The target was a STAS/SEC14 domain-containing protein from Hymenobacter.

Target sequence: MVQRTLNSDPYLTLTYDPDHDWLYADWHGQVDSEDVMTGSVNLLNALRRAQCAKVLNNNTNLSGLWADAAIWGAEELLPKLYEAGCRYFAWVYSPETYSRLSTEIIIEHTRAGIVIRTFDDLDAAGTWLDQVQPAPQFEAHTQA

Starting nanobody, numbered sequentially along the chain rather than by an antibody scheme: EVQLVESGGGLVQAGGSLRLSCVASGISIKYSLMAWYRQPPGNERDWVATIILKYTRYADSVKGRFTVSRDNAKNTLYLQMNSLEPEDTATYYCWDQLDDIWGQGTLVTVSS

Co-folded model of the target and the binder:
Amino acid sequence: MVQRTLNSDPYLTLTYDPDHDWLYADWHGQVDSEDVMTGSVNLLNALRRAQCAKVLNNNTNLSGLWADAAIWGAEELLPKLYEAGCRYFAWVYSPETYSRLSTEIIIEHTRAGIVIRTFDDLDAAGTWLDQVQPAPQFEAHTQA
Amino acid sequence: EVQLVESGGGLVQAGGSLRLSCVASGISIKYSLMAWYRQPPGNERDWVATIILKYTRYADSVKGRFTVSRDNAKNTLYLQMNSLEPEDTATYYCWDQLDDIWGQGTLVTVSS
């Protein structure tokens, strides 16, 4: 299976991994809130097309403060990701302090049903994401 | 049900102005990433402008001439186009990127 690049922004590369059936989001460079909001919507639309339940989100090479995007992401984006079928979201922290703080804001504010787990190491994130069981066919609810 | 409807296109002389509207039904655009794109005759769609919250961005070719705005009470996205050039001739589309919904387009023709 060949990994396919779904989108390219100056600060975000999106790749569907057919071997692991996840969307890989590789963020890089110095970003502000507008960059993060735009890139996150591109991520959502890529997930809609890929129709996978898993996102591997890599902030290792990301820097910048994006607090407005974090609040918006928790309230507006993550519910849309869940609606689109996302169930597991592995989040690899940036080593940069302000970008880590922005990640913590999303996690604190989220109400979406996505299982989000944070990591300092990309390999650990990938290992966890391989082990979790996607459940979208069991998301269809029985009639009462 | 859920739709975006553009209006305000037409024929205008070079140097003139137009304001395009995109009215949303069945969804709110208040917190969405909204965009204007345009498709010149025989070409691909090109990005024009984006708005989310208070943040706006513009393609280099329209900076200083075009202004994107949103009226949340009317659930309407606007594009104010000033100092129009023949190269601005295109069908203009609005896109609700968060909801992944496109309008049907409105034609703008700028004559010399």

All structures and effects on binding described here were computed, and are plausible estimates rather than measurements.

In the first round, L98Q gave a much lower predicted affinity than the starting design, which remained the parent. L98, in the binder's CDR3, had rested against target K80 while its backbone hydrogen-bonded to target R48. The variant could not be placed reliably on the target, so its contacts were unknown. Leucine may have suited the hydrocarbon stem of the lysine better than a polar amide did.

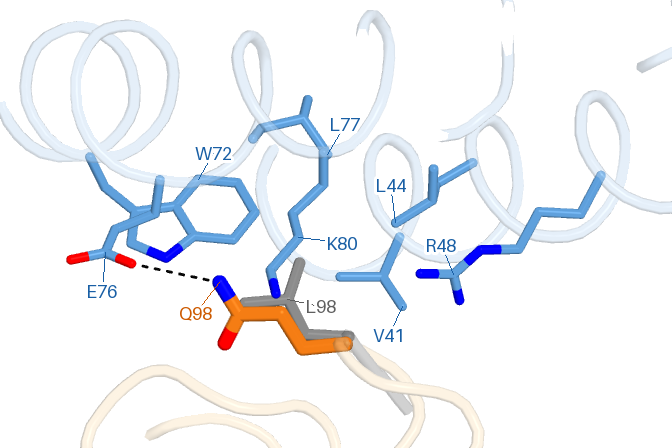
L98Q near target R48, L77 and K80, with the old side chain in gray, the new one in orange and target residues in blue. Here and below, any dashes link polar atoms that lie close in one sampled model; only those that persist from model to model count as bonds in the text.

Predicted binding under Y31H/D99Y was severely impaired, and the pair was discarded. In the parent, Y31 of CDR1 lay against target E76 and made a backbone hydrogen bond to target W72, while D99 of CDR3 formed a salt bridge with target K80. The substitutions shrank one ring and removed a complementary charge, but no dependable complex emerged, and the loss could not be assigned to either alone.

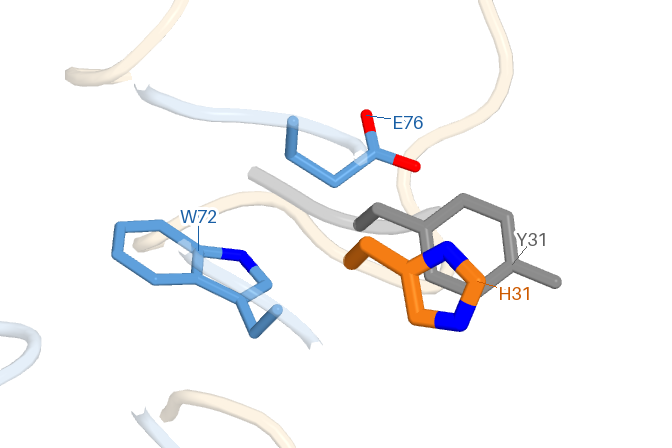
Y31H beside target W72 and E76.

Q97M left the nanobody a stronger predicted binder. Q97, in CDR3, had contributed a backbone hydrogen bond to target N45. Methionine kept that bond and added side-chain contact with target V41, on the same helix. A flexible, nonpolar side chain probably covered the valine better than glutamine could, and this variant became the parent.

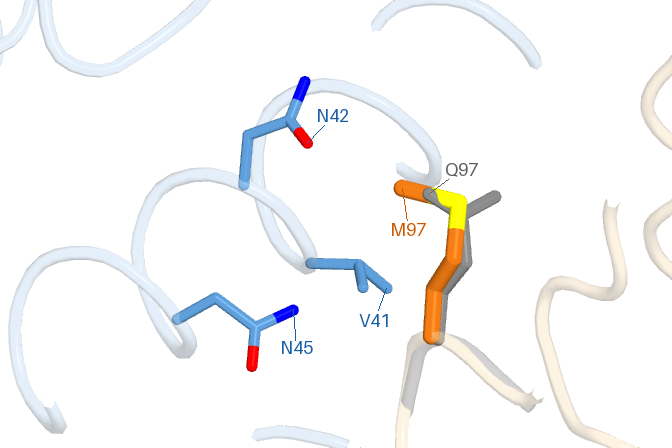
Q97M with target V41, N42 and N45.

With L98Y/D100N, the computed affinity fell far below that of the new parent, and neither substitution was kept. Binder L98 had been in contact with target L77 and K80 and backbone-bonded to target R48, whereas its CDR3 neighbour D100 only grazed target N45 and R48. The variant's position on the target was uncertain. Crowding by the tyrosine and loss of a negative charge near the arginine were both possible causes.

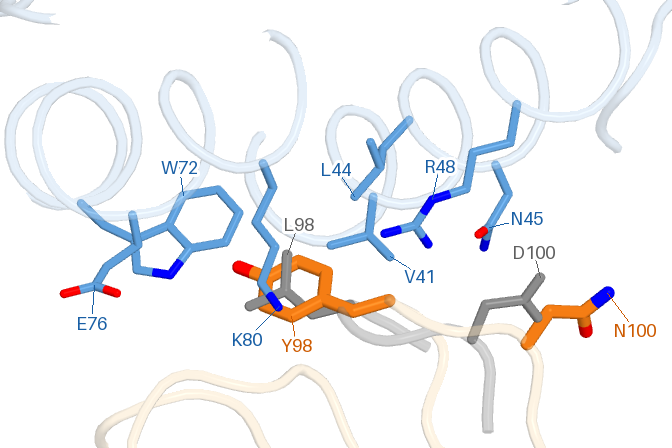
L98Y/D100N among target N45, R48 and K80.

M97P was expected to weaken the complex greatly and was rejected. Binder M97 had provided the contact with target V41 and the backbone hydrogen bond to target N45, and no credible binding arrangement was found without it. Proline lacks methionine's reach, has no amide hydrogen and restricts the backbone, any of which could have disturbed a loop that bound largely through its main chain.

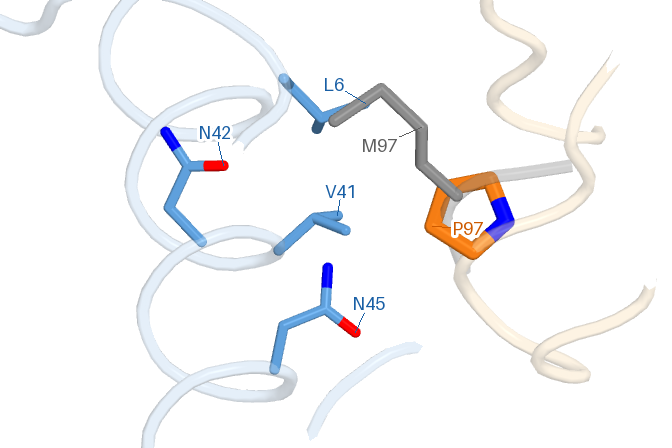
M97P facing target V41, N42 and N45.

The modelling suggested that R57Y strongly hindered recognition of the target, so the arginine stayed. R57, in CDR2, had lain along target E34 and formed a salt bridge with target D35. The tyrosine variant yielded no trustworthy geometry, but a neutral ring could not have reproduced the charge pairing, which was probably important on this acidic stretch of helix.

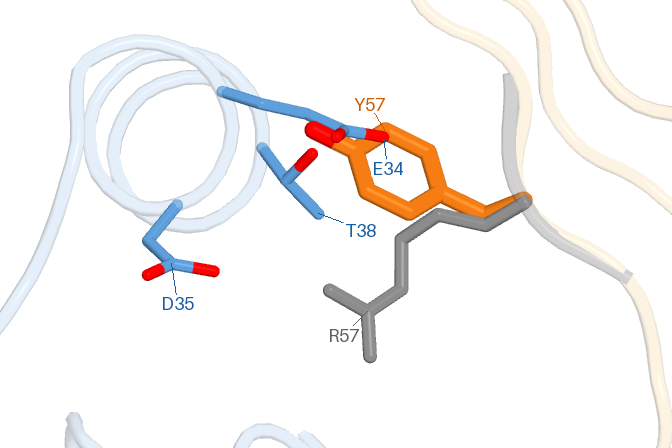
R57Y laid onto the earlier design's pose, with target E34, D35 and T38.

Variant D99I had a lower predicted affinity than the parent and was set aside. The salt bridge from binder D99 to target K80 gave way to glancing contact between isoleucine and target R48 and K80. A new salt bridge from binder K54 to target D68 evidently did not compensate, suggesting that this basic patch was better served by a polar partner.

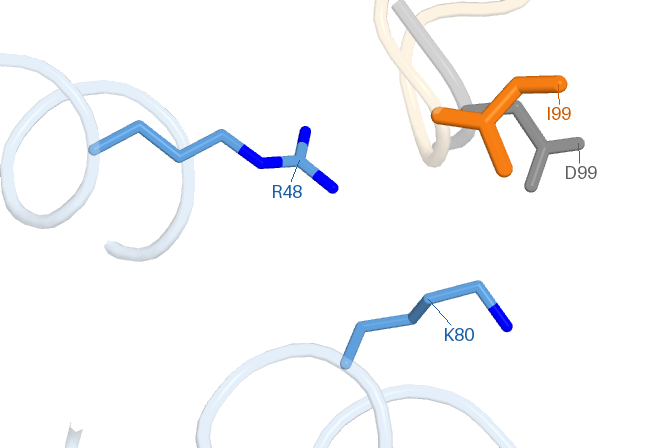
D99I near target R48 and K80.

Under Y31R, predicted binding improved. The CDR1 arginine retained the tyrosine's backbone hydrogen bond to target W72 and its contact with target E76, and added salt bridges to target E75 and E76. Binder L98 also came to touch target W72. The gain most likely arose from placing a long, positive side chain beside neighbouring glutamates on a helix, and R31 was carried forward.

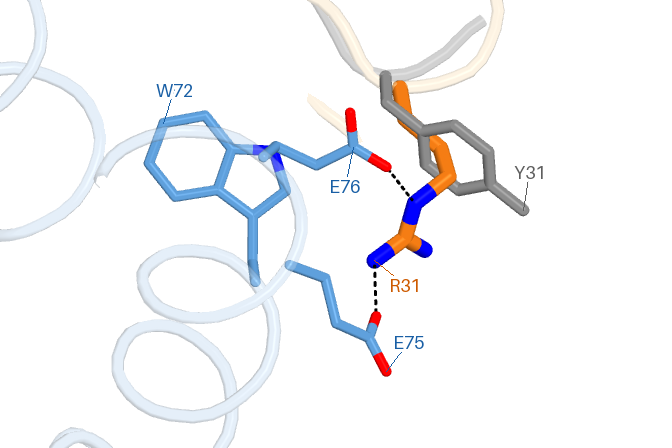
Y31R with target W72, E75 and E76.

Y55K/D99N made the design a stronger binder in the prediction, and both substitutions entered the parent. In CDR2, Y55 had leaned on target E34 and M37; lysine kept the E34 contact and formed salt bridges with target D32, in a loop, and D35, in the adjoining helix. In CDR3, N99 replaced the salt bridge to target K80 with a hydrogen bond.

The binder also shifted on the target. Its R31 settled against target W72, and its I52 and L53 met target E34, while its I52 left target W72 and its R57 lost both contact and salt bridge with target E34. Better charge matching at position 55 was a plausible explanation, but neither substitution was tested alone.

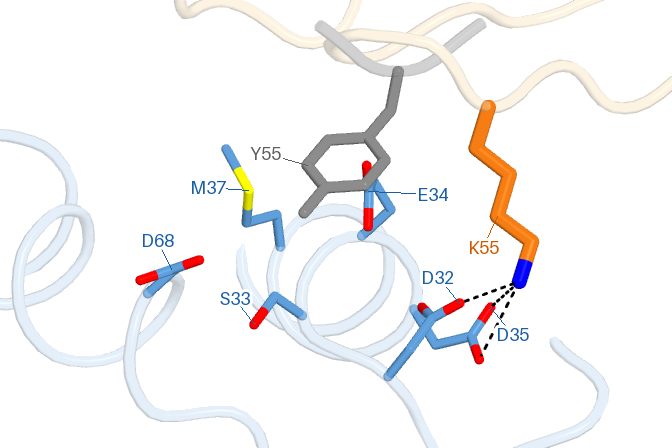
Y55K beside target D32, E34 and D35.

Relative to this parent, R31Y/M97P lowered the expected affinity sharply and was not retained. Binder R31 had engaged target W72, E75 and E76, and binder M97 now made backbone hydrogen bonds to target N45 and R48. The variant's binding mode could not be established. It reversed a favourable substitution and reintroduced a proline that had been damaging alone, so both may have contributed.

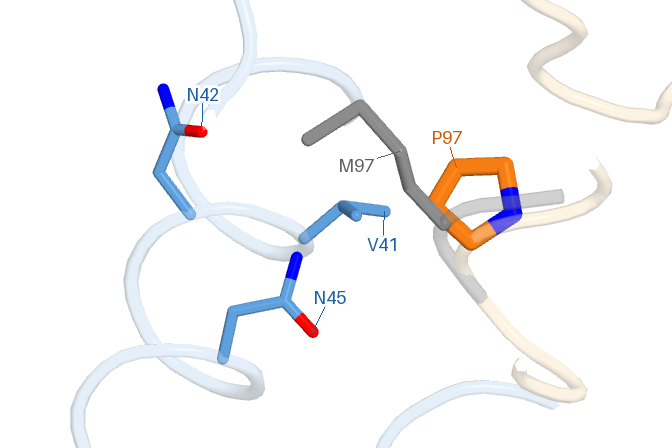
M97P with target V41, N42 and N45.

L33K was predicted to weaken the complex substantially and was dropped. L33, in CDR1, had sat against target T38 and V41. Lysine kept these contacts and added hydrogen bonds to the backbone of target T38 and to target N42. Elsewhere, binder I52 moved from target E34 to T38, and binder K54 gained a backbone hydrogen bond to target E34, while binder R57 lost its salt bridge to target D35 and its contact with T38. The new bonds apparently could not offset this rearrangement or the cost of placing a charge against a valine.

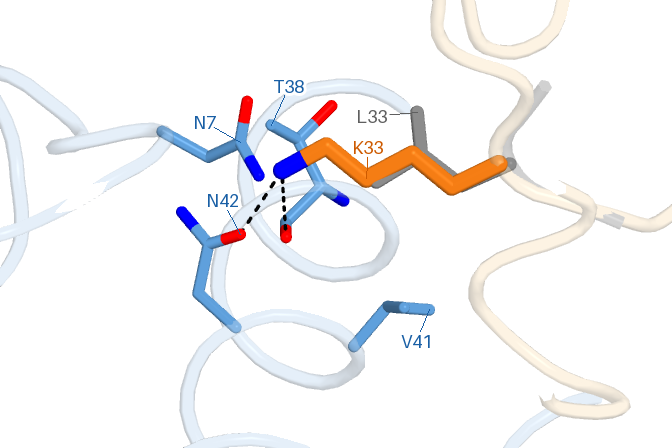
L33K facing target T38, V41 and N42.

According to the modelling, K55S greatly hindered recognition, and the lysine was kept. Serine still touched target E34 but could not form the salt bridges to target D32 and D35. Binder R57 also lost its salt bridge with target D9 and its contacts with target P10 and T38. The lysine therefore seemed both to pair with the acidic patch and to help hold CDR2 in position.

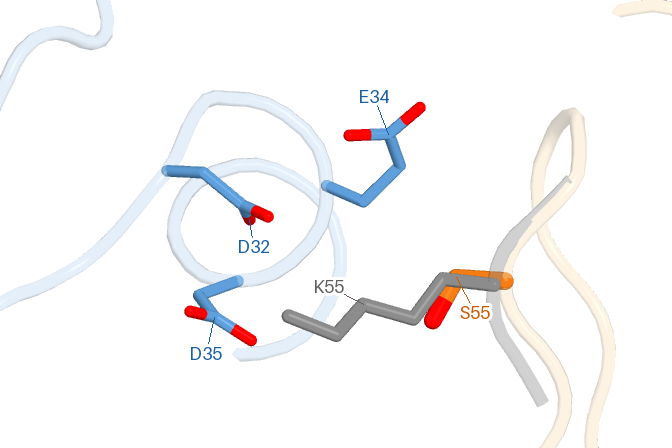
K55S near target D32, E34 and D35.

For I52F, the predicted affinity was far lower than the parent's, and the parent stood. I52, in CDR2, had fitted against target E34 and M37. Phenylalanine retained M37 but exchanged E34 for target W72, and binder R57 lost contact with target T38. The larger ring may have displaced the loop from its preferred seat.

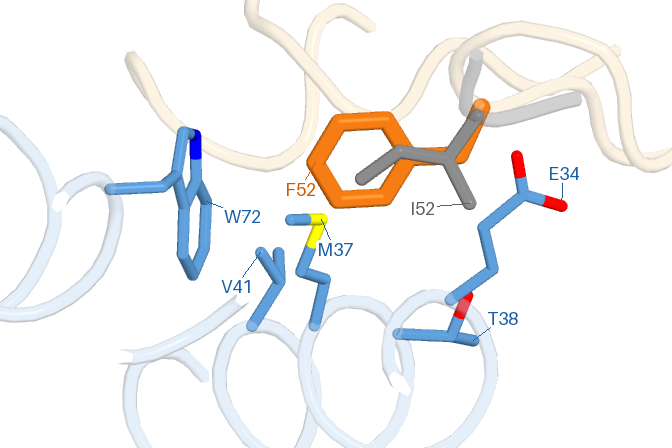
I52F among target E34, M37, T38 and W72.

Computed binding was impaired under N99V, which was also discarded. Binder N99 had hydrogen-bonded to target K80, whereas valine merely brushed target R48 and K80. As with isoleucine earlier, a branched hydrocarbon offered the lysine's amino group nothing to bond with, which probably accounted for the loss.

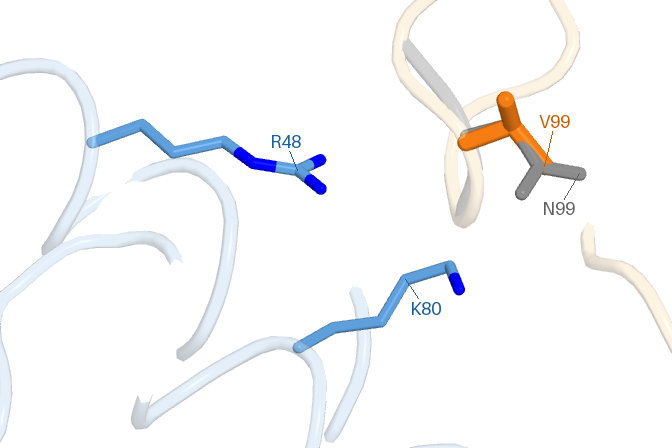
N99V beside target R48 and K80.

I52L left a much weaker predicted binder and was not adopted. Leucine kept the contact with target M37 but lost that with target E34, although binder K54 gained a backbone hydrogen bond to the same glutamate. These small changes did not fully explain so large a drop. Since both leucine and phenylalanine lost E34, isoleucine's shape, branched close to the backbone, may have mattered more than hydrophobicity alone.

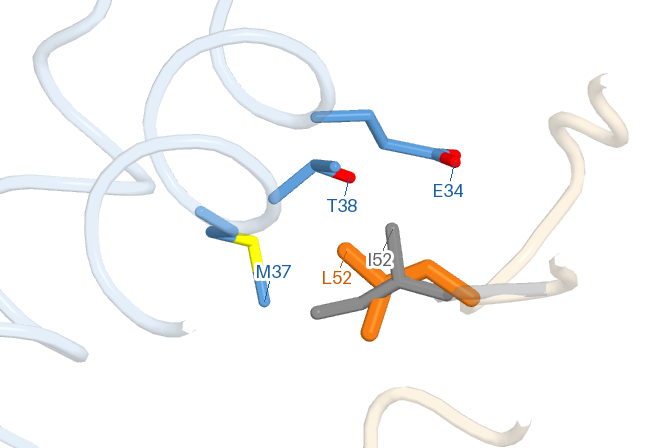
I52L with target E34, M37 and T38.

L33Q lowered the computed affinity steeply, leaving the parent unchanged. Glutamine touched target T38 and V41 as leucine had, and binder M97 regained contact with target V41, while binder I52 again lost target E34. The contacts alone said little about the size of the loss. Taken with L33K, it suggested that this position tolerated polar groups poorly, even uncharged ones.

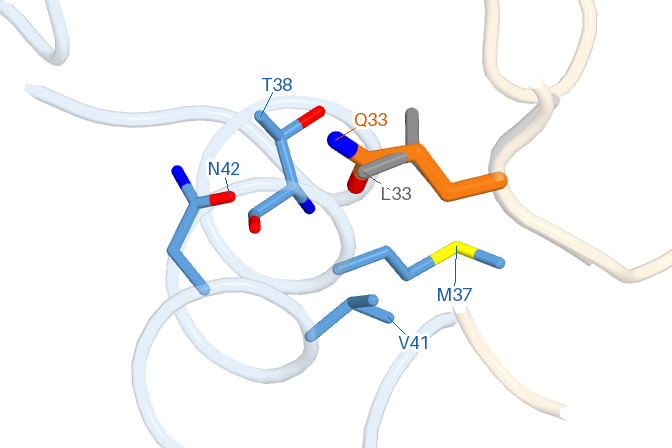
L33Q near target M37, T38, V41 and N42.

The best design overall carried Y31R/Y55K/Q97M/D99N. It was predicted to bind far better than the starting nanobody, with a confidently modelled interface.

Final sequence: EVQLVESGGGLVQAGGSLRLSCVASGISIKRSLMAWYRQPPGNERDWVATIILKKTRYADSVKGRFTVSRDNAKNTLYLQMNSLEPEDTATYYCWDMLNDIWGQGTLVTVSS

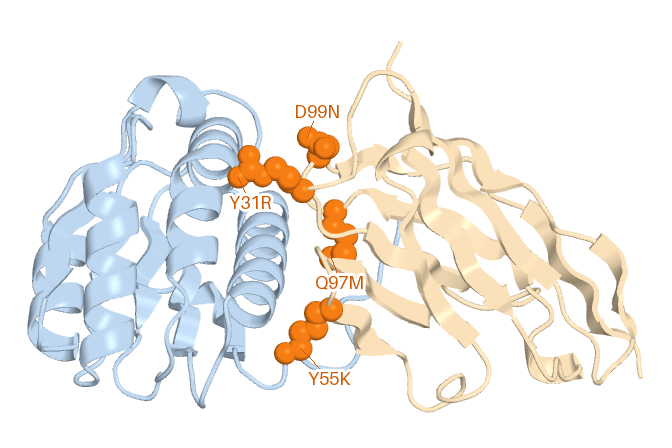
The whole final complex, with the target in pale blue, the binder in pale orange and the side chains that differ from the start as orange spheres.

The predictions favoured long, positive side chains opposite the target's acidic patches: binder R31 against target E75 and E76, binder K55 against target D32 and D35, and binder R57 against target D9 and D35. Between these patches they favoured closely fitting aliphatic residues, with binder L33 on target T38 and V41, and binder I52, alongside L53, on target E34 and M37. In CDR3, they favoured M97 and L98, whose backbone bonded to target N45 and R48, and a polar residue at binder position 99 able to engage target K80.

The substitutions to avoid, by the same predictions, were polar residues at binder positions 33 and 98, removal of the positive charge at 55 or 57, proline at 97, branched hydrocarbons at 99, and even a conservative change of shape at 52.